# Side-chain edits in a minibinder against a DUF4286 domain-containing protein

A site built from β-strands and adjoining loops, with hydrophobic side chains lying among acidic and polar ones, poses a mixed chemical problem. A binder has to cover the nonpolar groups while compensating any polar group that it strips of water. The site examined here belonged to a DUF4286 domain-containing protein from unclassified Flavobacteriaceae, and the binder was a 68-residue minibinder.

Target sequence: MILYNITCNVEAAAEKNWLEWVDPQLQEWSKSENLKSTTLLQLKSNSPSDEVIYALQFHIADPDILQKFLTKEEPLIKEEINKKFGESVLHFSSQLQILKEYQ

Starting binder sequence: MAKKVTITMSFEAPDGSELTATITVEMKNPDDPEALEYVRRRARNLFRYVAPGGKIREETIEEEEEEQ

A model of the two together, with the target as the first chain:
Amino acid sequence: MILYNITCNVEAAAEKNWLEWVDPQLQEWSKSENLKSTTLLQLKSNSPSDEVIYALQFHIADPDILQKFLTKEEPLIKEEINKKFGESVLHFSSQLQILKEYQ
Amino acid sequence: MAKKVTITMSFEAPDGSELTATITVEMKNPDDPEALEYVRRRARNLFRYVAPGGKIREETIEEEEEEQ
Repeated sequence: MILYNITCNVEAAAEKNWLEWVDPQLQEWSKSENLKSTTLLQLKSNSPSDEVIYALQFHIADPDILQKFLTKEEPLIKEEINKKFGESVLHFSSQLQILKEYQ
Repeated sequence: MAKKVTITMSFEAPDGSELTATITVEMKNPDDPEALEYVRRRARNLFRYVAPGGKIREETIEEEEEEQ
């Protein structure tokens, strides 16, 4: 399984609008046939900051499906974030292969 | 005018491997040095969460025209 991860630096002033937008958006994106699930994470920090870190995680079954996601959906996801928030939300994406899950 | 600003950083992870990360953002005032420095600082902070304990080796900032 592949984890496509978008790490987001969100200005504190934009955080409320970000959460109000991203929550229903992740729910809508999770309906894609190319995705197993989506997860919204926040980095917990003890330091006061003007910035908050979130992660948007997209679980993808295999590399062939990942290629469809990267071609069809990922550019639209990034475009929407940029259009809605501009520099208030900086984001960076990475691809991880899940090797094992232990229980 | 809004312009695309691309920030590319390469950094050395604690195990000696090299990582490169890129952010592209549309900025309202990319020519304002304070606005640009604020975005650079936030980009560096974001990358530190991705590679804890890593060192930033090189930073490149490019300004590009809007996408077509």

All structures and binding changes described here were computed predictions, not experimental observations. Each variant was made by editing the best binder so far, called the reference. The first reference was the starting design, which had no reliable placement on the target.

## L46A+Y49V

With L46A+Y49V on the binder, predicted affinity increased relative to the reference. A defined complex emerged, in which A46 of the binder's helix rested on target F92 and V49 lay against target L43 and I53. Smaller side chains may have let the helix approach the target's strands, although neither edit was tested alone. Both were carried forward.

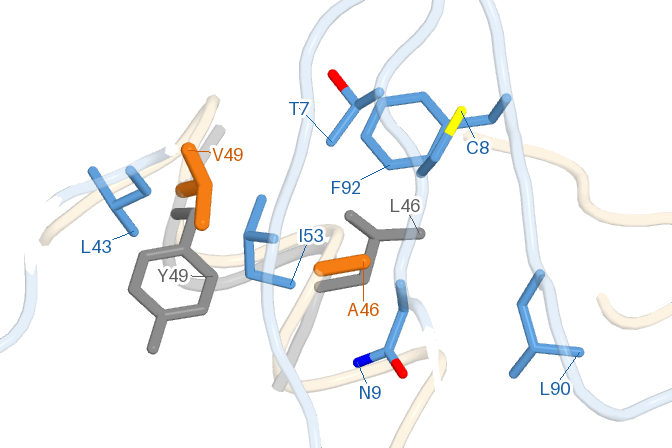
L46A+Y49V near target L43, I53 and F92, with old side chains in gray, new ones in orange and target residues in blue. The close-ups each come from a single predicted structure, whose polar contacts are dashed; only those that persist from model to model count as bonds in the text.

## R41P

The R41P variant underperformed the reference by a wide margin in predicted binding. Binder R41 had formed salt bridges from the helix to target D50 and E51, and with proline the binder could no longer be placed reliably. Proline removes the charge and tends to disrupt helices, so either effect could have been responsible. The edit was discarded.

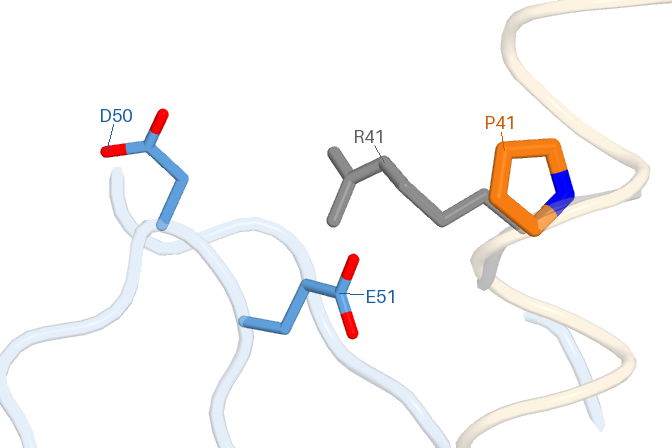
R41P beside target D50 and E51.

## M27E+F47L+V50L

As a result of M27E+F47L+V50L, predicted affinity decreased sharply. Binder M27, in the third strand, had lain against target E87, while helix residues F47 and V50 had contacted target F92. The variant had no well-defined binding mode and was rejected. Repulsion between glutamates and a poorer fit around the aromatic ring were both plausible causes.

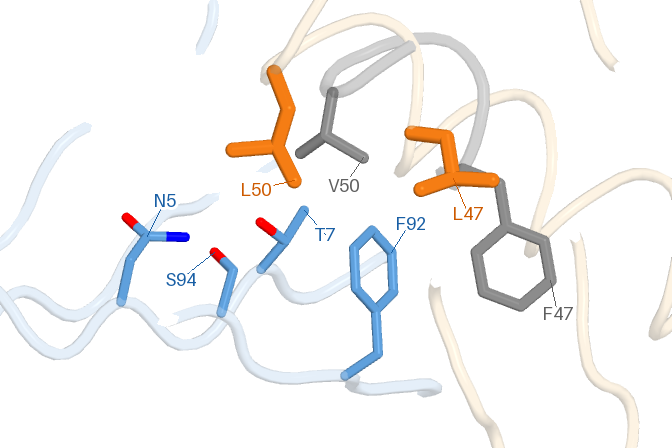
F47L+V50L with target N5, T7, F92 and S94.

## T22S+Y38R+A43V

Relative to the reference, T22S+Y38R+A43V weakened the modelled association. Binder T22, in the third strand, had grazed target H91 and F92. In the helix, Y38 had hydrogen-bonded to target E11, and A43 had just reached target L90. The variant's placement was uncertain, and the loss could not be traced to one edit. None was kept.

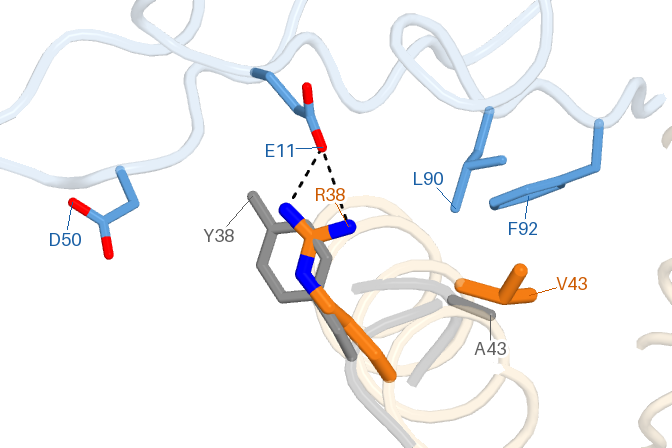
Y38R+A43V with target E11, D50, L90 and F92.

## I23L+N45R+E63I

For I23L+N45R+E63I, the direction of predicted binding was upward. Binder N45, on the helix, had hydrogen-bonded to target E51. R45 lay against that glutamate, formed a salt bridge with it and hydrogen-bonded to target S49. In the third strand, I23 had packed against target L90 and F92, whereas L23 only brushed these and H91. Binder position 63, in the fourth strand, made no lasting contact in either form.

The new charge pair was the likeliest explanation, though it was not isolated. This variant became the reference.

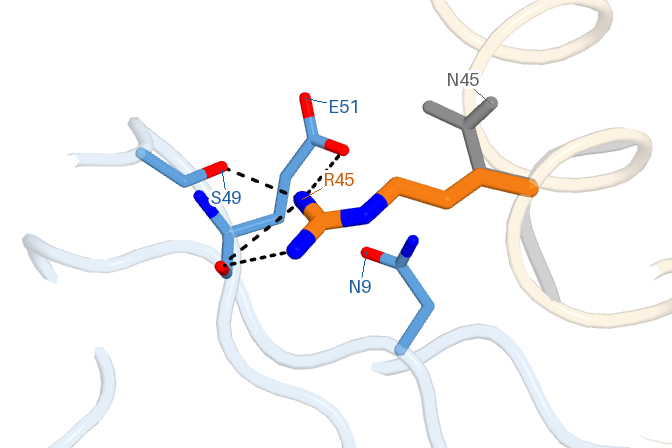
N45R with target N9, S49 and E51.

## K28R+R45F

Once the binder acquired K28R+R45F, the complex was predicted to be less stable. Binder loop residue 28 kept its backbone hydrogen bond to target E87. F45 leaned on target I53 but gave up the arginine's interactions with target S49 and E51. Elsewhere, binder V49 and V50 gained packing against target L43 and T7, respectively. The added packing apparently did not repay the lost polar bonds, and the reference stood.

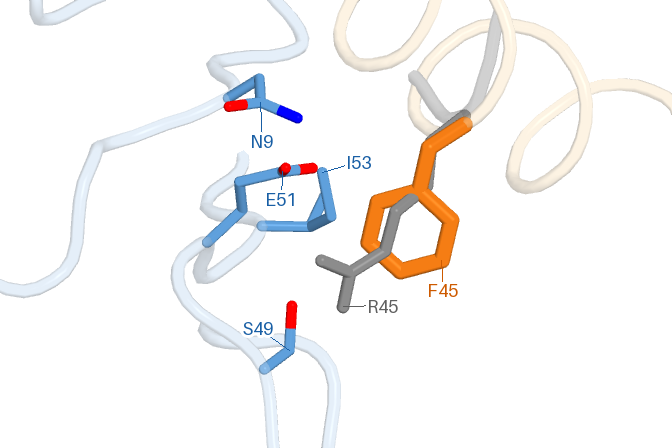
R45F with target N9, S49, E51 and I53.

## V50A

With V50A on the binder, predicted affinity decreased relative to the reference. Like valine, the alanine reached target F92 from the helix. Binder L23 also settled against target L90 and H91, and binder V49 against target L43, so the contacts did not readily explain the decline. Alanine may simply have covered less of the ring. Valine was retained.

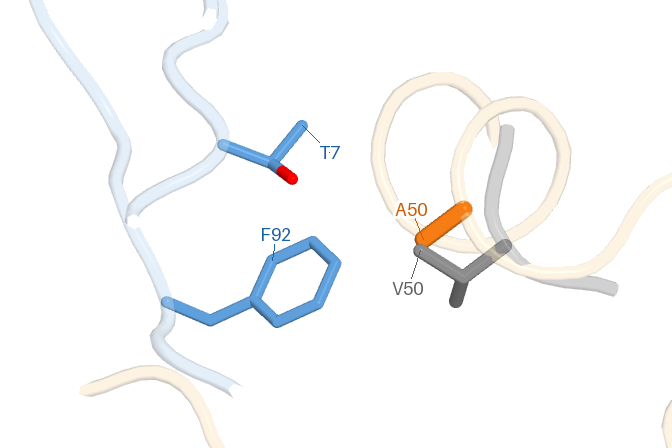
V50A beside target T7 and F92.

## M27S+V50M

The M27S+V50M variant fell far short of the reference in predicted binding. Binder M27 had rested on target E87 and binder V50 on target F92, and no dependable arrangement of the complex remained after the edits. Serine may have been too short for the first contact, or methionine too long for the second. Both edits were dropped.

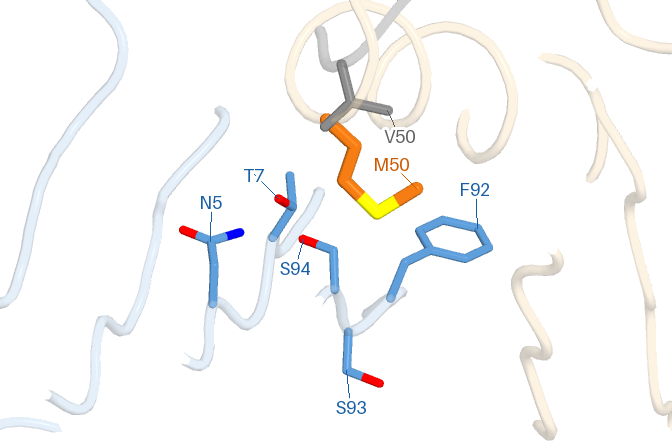
V50M with target N5, T7, F92, S93 and S94.

## R57I

As a result of R57I, predicted affinity increased. Neither arginine nor isoleucine at this position in the binder's fourth strand had a persistent contact with the target, so the interface offered no explanation. β-Branched residues generally suit strands, and isoleucine may have steadied the binder's fold. The edit was carried forward.

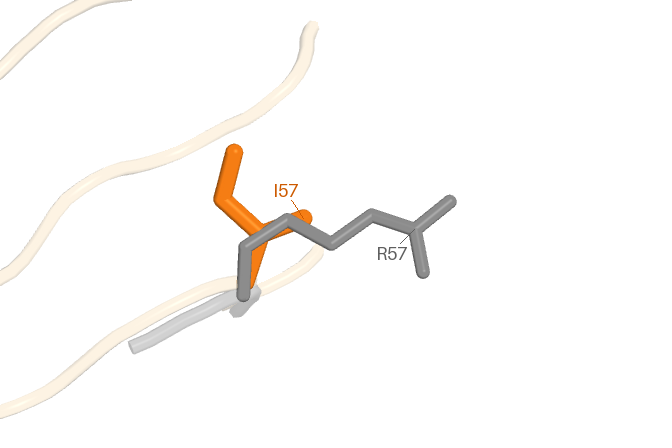
R57I, with no target residue close enough to be drawn.

## R41H+R45K

Relative to the reference, R41H+R45K greatly weakened the modelled association. Binder R41 had formed a salt bridge with target E51, whereas H41 did not engage the target consistently. One helical turn along, K45 preserved the hydrogen bond to target S49 and the salt bridge to target E51, but lost the arginine's packing against that glutamate. Poorer engagement of this acidic patch, through either edit or both, was the probable cause. Both arginines stayed.

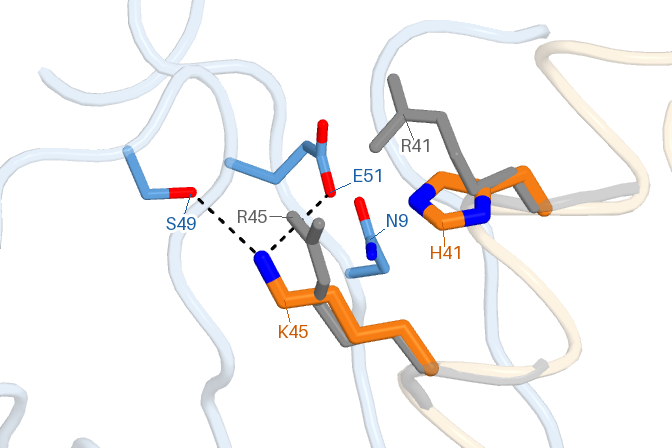
R41H+R45K with target N9, S49 and E51.

## E26I+G54S

For E26I+G54S, the direction of predicted binding was steeply downward. Binder position 26, in the third strand, only skimmed target E87 before and after, and loop position 54 had no lasting contact. Binder V49 gained packing against target L43, and V50 against target T7. These contacts did not account for the loss, although the loop may have needed a backbone shape that glycine adopts more easily. Neither edit was kept.

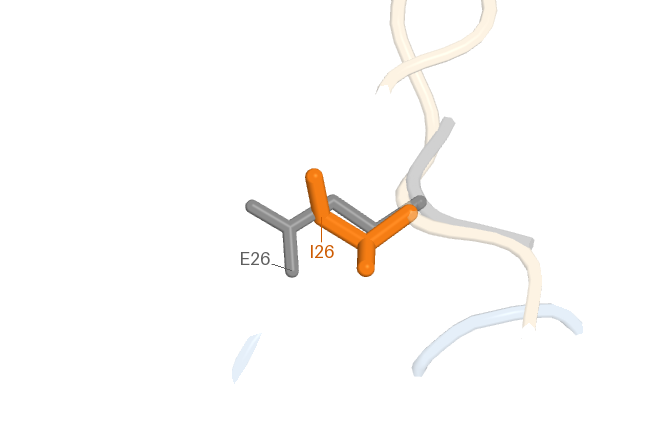
E26I, with no target residue near enough to be shown.

## Y38W

Once the binder acquired Y38W, the complex was predicted to be about as stable as before. Tryptophan, which like tyrosine can donate a hydrogen bond, maintained the link from the helix to target E11. It added packing against target D50, while binder R42 lost its packing against target E51. These changes may have offset each other, and the reference kept tyrosine.

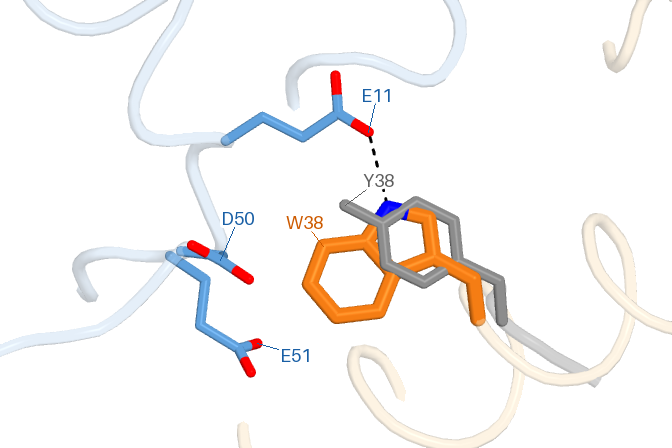
Y38W with target E11, D50 and E51.

## V25K+A46T

With V25K+A46T on the binder, predicted affinity dropped far below that of the reference. Binder V25, in the third strand, had sat against target E87 and L90, and helix residue A46 against target F92. The variant could not be positioned with confidence and was discarded. Lysine may have brought a charge onto a nonpolar surface, or threonine may have crowded the helix's close approach.

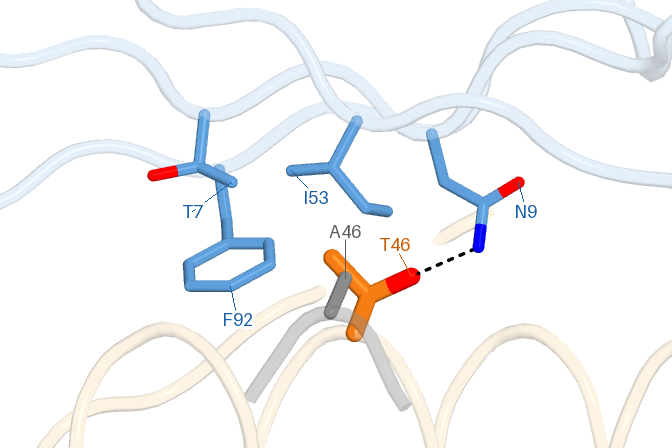
A46T with target T7, N9, I53 and F92.

## R42Y+R45H

The R42Y+R45H variant heavily underperformed the reference in predicted binding. From the binder's helix, R42 had formed a salt bridge with target E11 and hydrogen bonds to target N9 and the backbones of target E87 and S88. It had also packed against target N9, E11, E51 and L90, while binder R45 had engaged target S49 and E51.

No credible bound arrangement remained, presumably because the largely uncharged rings could not reproduce this network. The reference was unchanged.

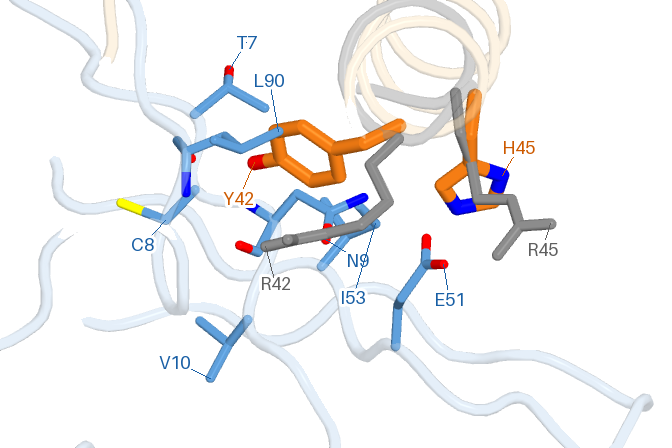
R42Y+R45H laid onto the reference's pose, near target N9, E51, I53 and L90.

## T24A+I56V

As a result of T24A+I56V, predicted affinity increased. Both edits shortened binder side chains, in the third and fourth strands respectively. Neither position touched the target consistently before or after, so the contacts left the gain unexplained. The pair was adopted into the reference.

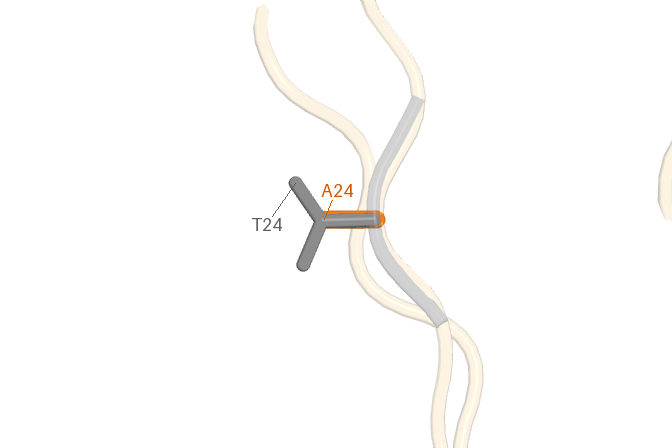
T24A, with no target residue within drawing range.

## R42D

Relative to the reference, R42D severely weakened the modelled association. The edit removed the helix arginine that had linked target N9, E11, E87 and S88, and the binder's placement became uncertain. Aspartate is short, cannot donate the same hydrogen bonds and would probably be repelled by target E11 and E51. As a lone edit, it tied the loss directly to position 42, where arginine was retained.

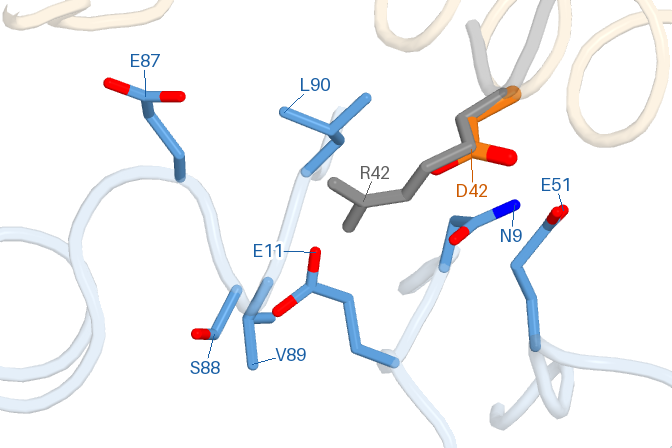
R42D laid onto the reference's pose, near target N9, E11, E51, E87 and S88.

## M27I+Y38A+R42W

For M27I+Y38A+R42W, predicted binding moved sharply downward. Binder M27 had contacted target E87, binder Y38 had both packed against and hydrogen-bonded to target E11, and binder R42 had held the network around target N9. The variant found no convincing position and was rejected. Losing the arginine could have sufficed, given R42D, but the other edits may have contributed.

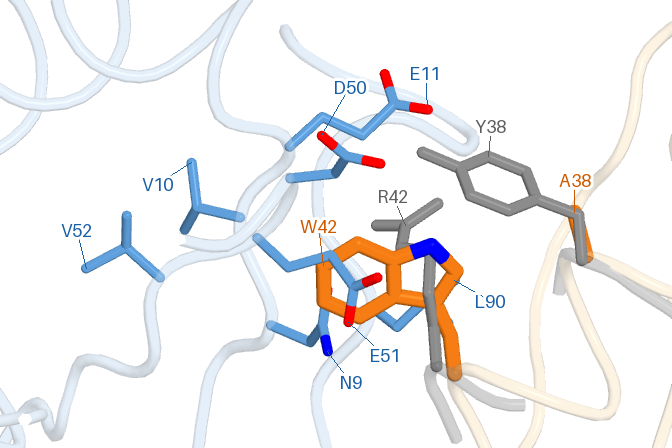
Y38A+R42W laid onto the reference's pose, near target N9, E11, E51 and L90.

## V25M

Once the binder acquired V25M, the complex was predicted to be much less stable. Valine in the third strand had packed against both target E87 and L90, whereas methionine retained only L90. Together with the earlier variant containing V25K, this suggested that a compact, branched side chain fitted here better than a long, flexible one. Valine stayed.

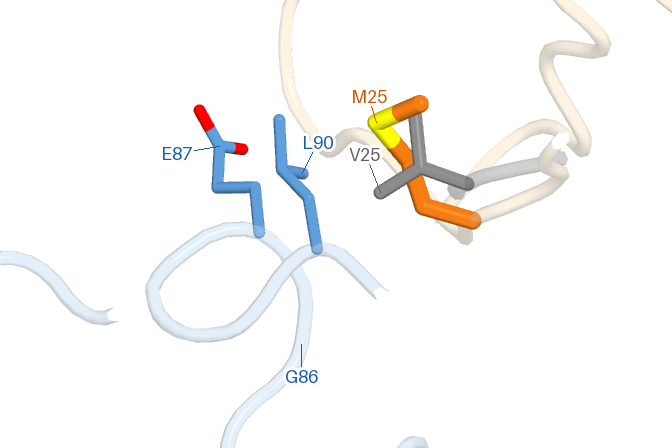
V25M with target G86, E87 and L90.

## A21P+R48S

With A21P+R48S on the binder, predicted affinity increased relative to the reference. Binder loop residue A21 had made no persistent contact, whereas P21 rested against target F92. Helix position 48 had no lasting contact in either form, and binder V49 lost its packing against target T7. Proline may have helped by covering more of the aromatic ring and stiffening the loop, but its effect was not separated from that of R48S. Both edits were kept.

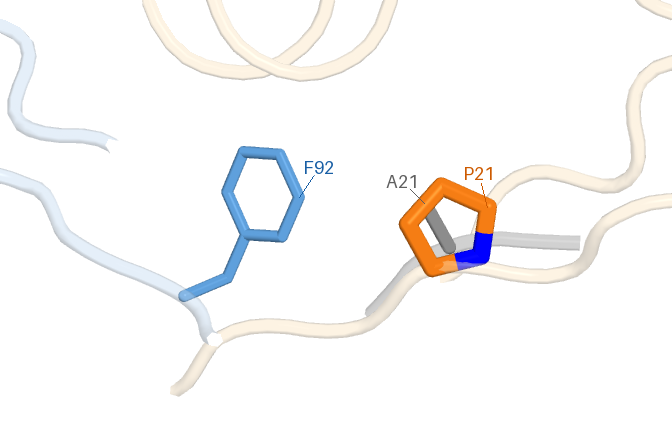
A21P beside target F92.

## The combined edits

The best design carried A21P+I23L+T24A+N45R+L46A+R48S+Y49V+I56V+R57I+E63I. Its predicted binding was far better than that of the starting design, and its interface was modelled with confidence.

Final binder sequence: MAKKVTITMSFEAPDGSELTPTLAVEMKNPDDPEALEYVRRRARRAFSVVAPGGKVIEETIEIEEEEQ

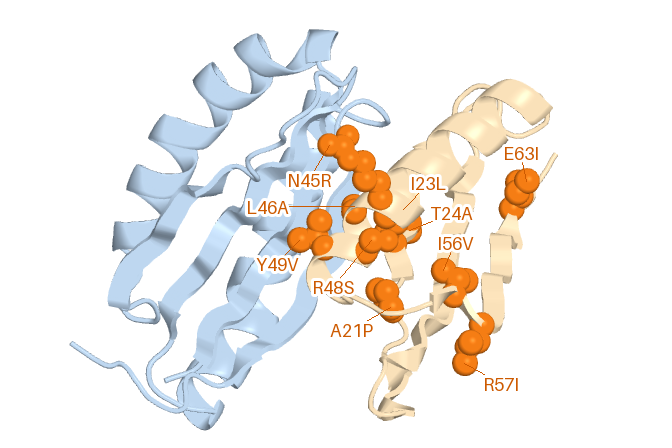
The whole final complex, with the target in pale blue, the binder in pale orange and side chains that differ from the start as orange spheres.

## What the predictions favored

On the polar side of the site, the predictions favored long, positively charged hydrogen-bond donors projecting from the binder's helix. R42 was central, joining target N9 and E11 to the backbone of the target's E87–S88 loop. Binder R45 engaged target S49 and E51, although it was never edited alone. Arginine was also preferred at binder position 41, even though its salt bridge was absent from the final interface. Binder position 38 accepted either tyrosine or tryptophan as an aromatic donor to target E11.

On the nonpolar side, they favored a close fit around target F92, supplied by binder P21, L23, A46, F47 and V50, with valine preferred to alanine at position 50. Binder V25 and V39 covered target L90, while V25, M27 and the backbone of K28 held target E87. Some gains arose away from the interface, possibly through the binder's own fold.

The predictions disfavored an acidic residue at binder position 42, proline at helix position 41 and a long side chain at position 25. Combinations that put rings in place of the helix arginines, or enlarged the residues at positions 46 or 50, also fared poorly. The preferred binder presented arginines to the target's acidic patch and snugly fitted hydrophobic side chains to its L90 and F92.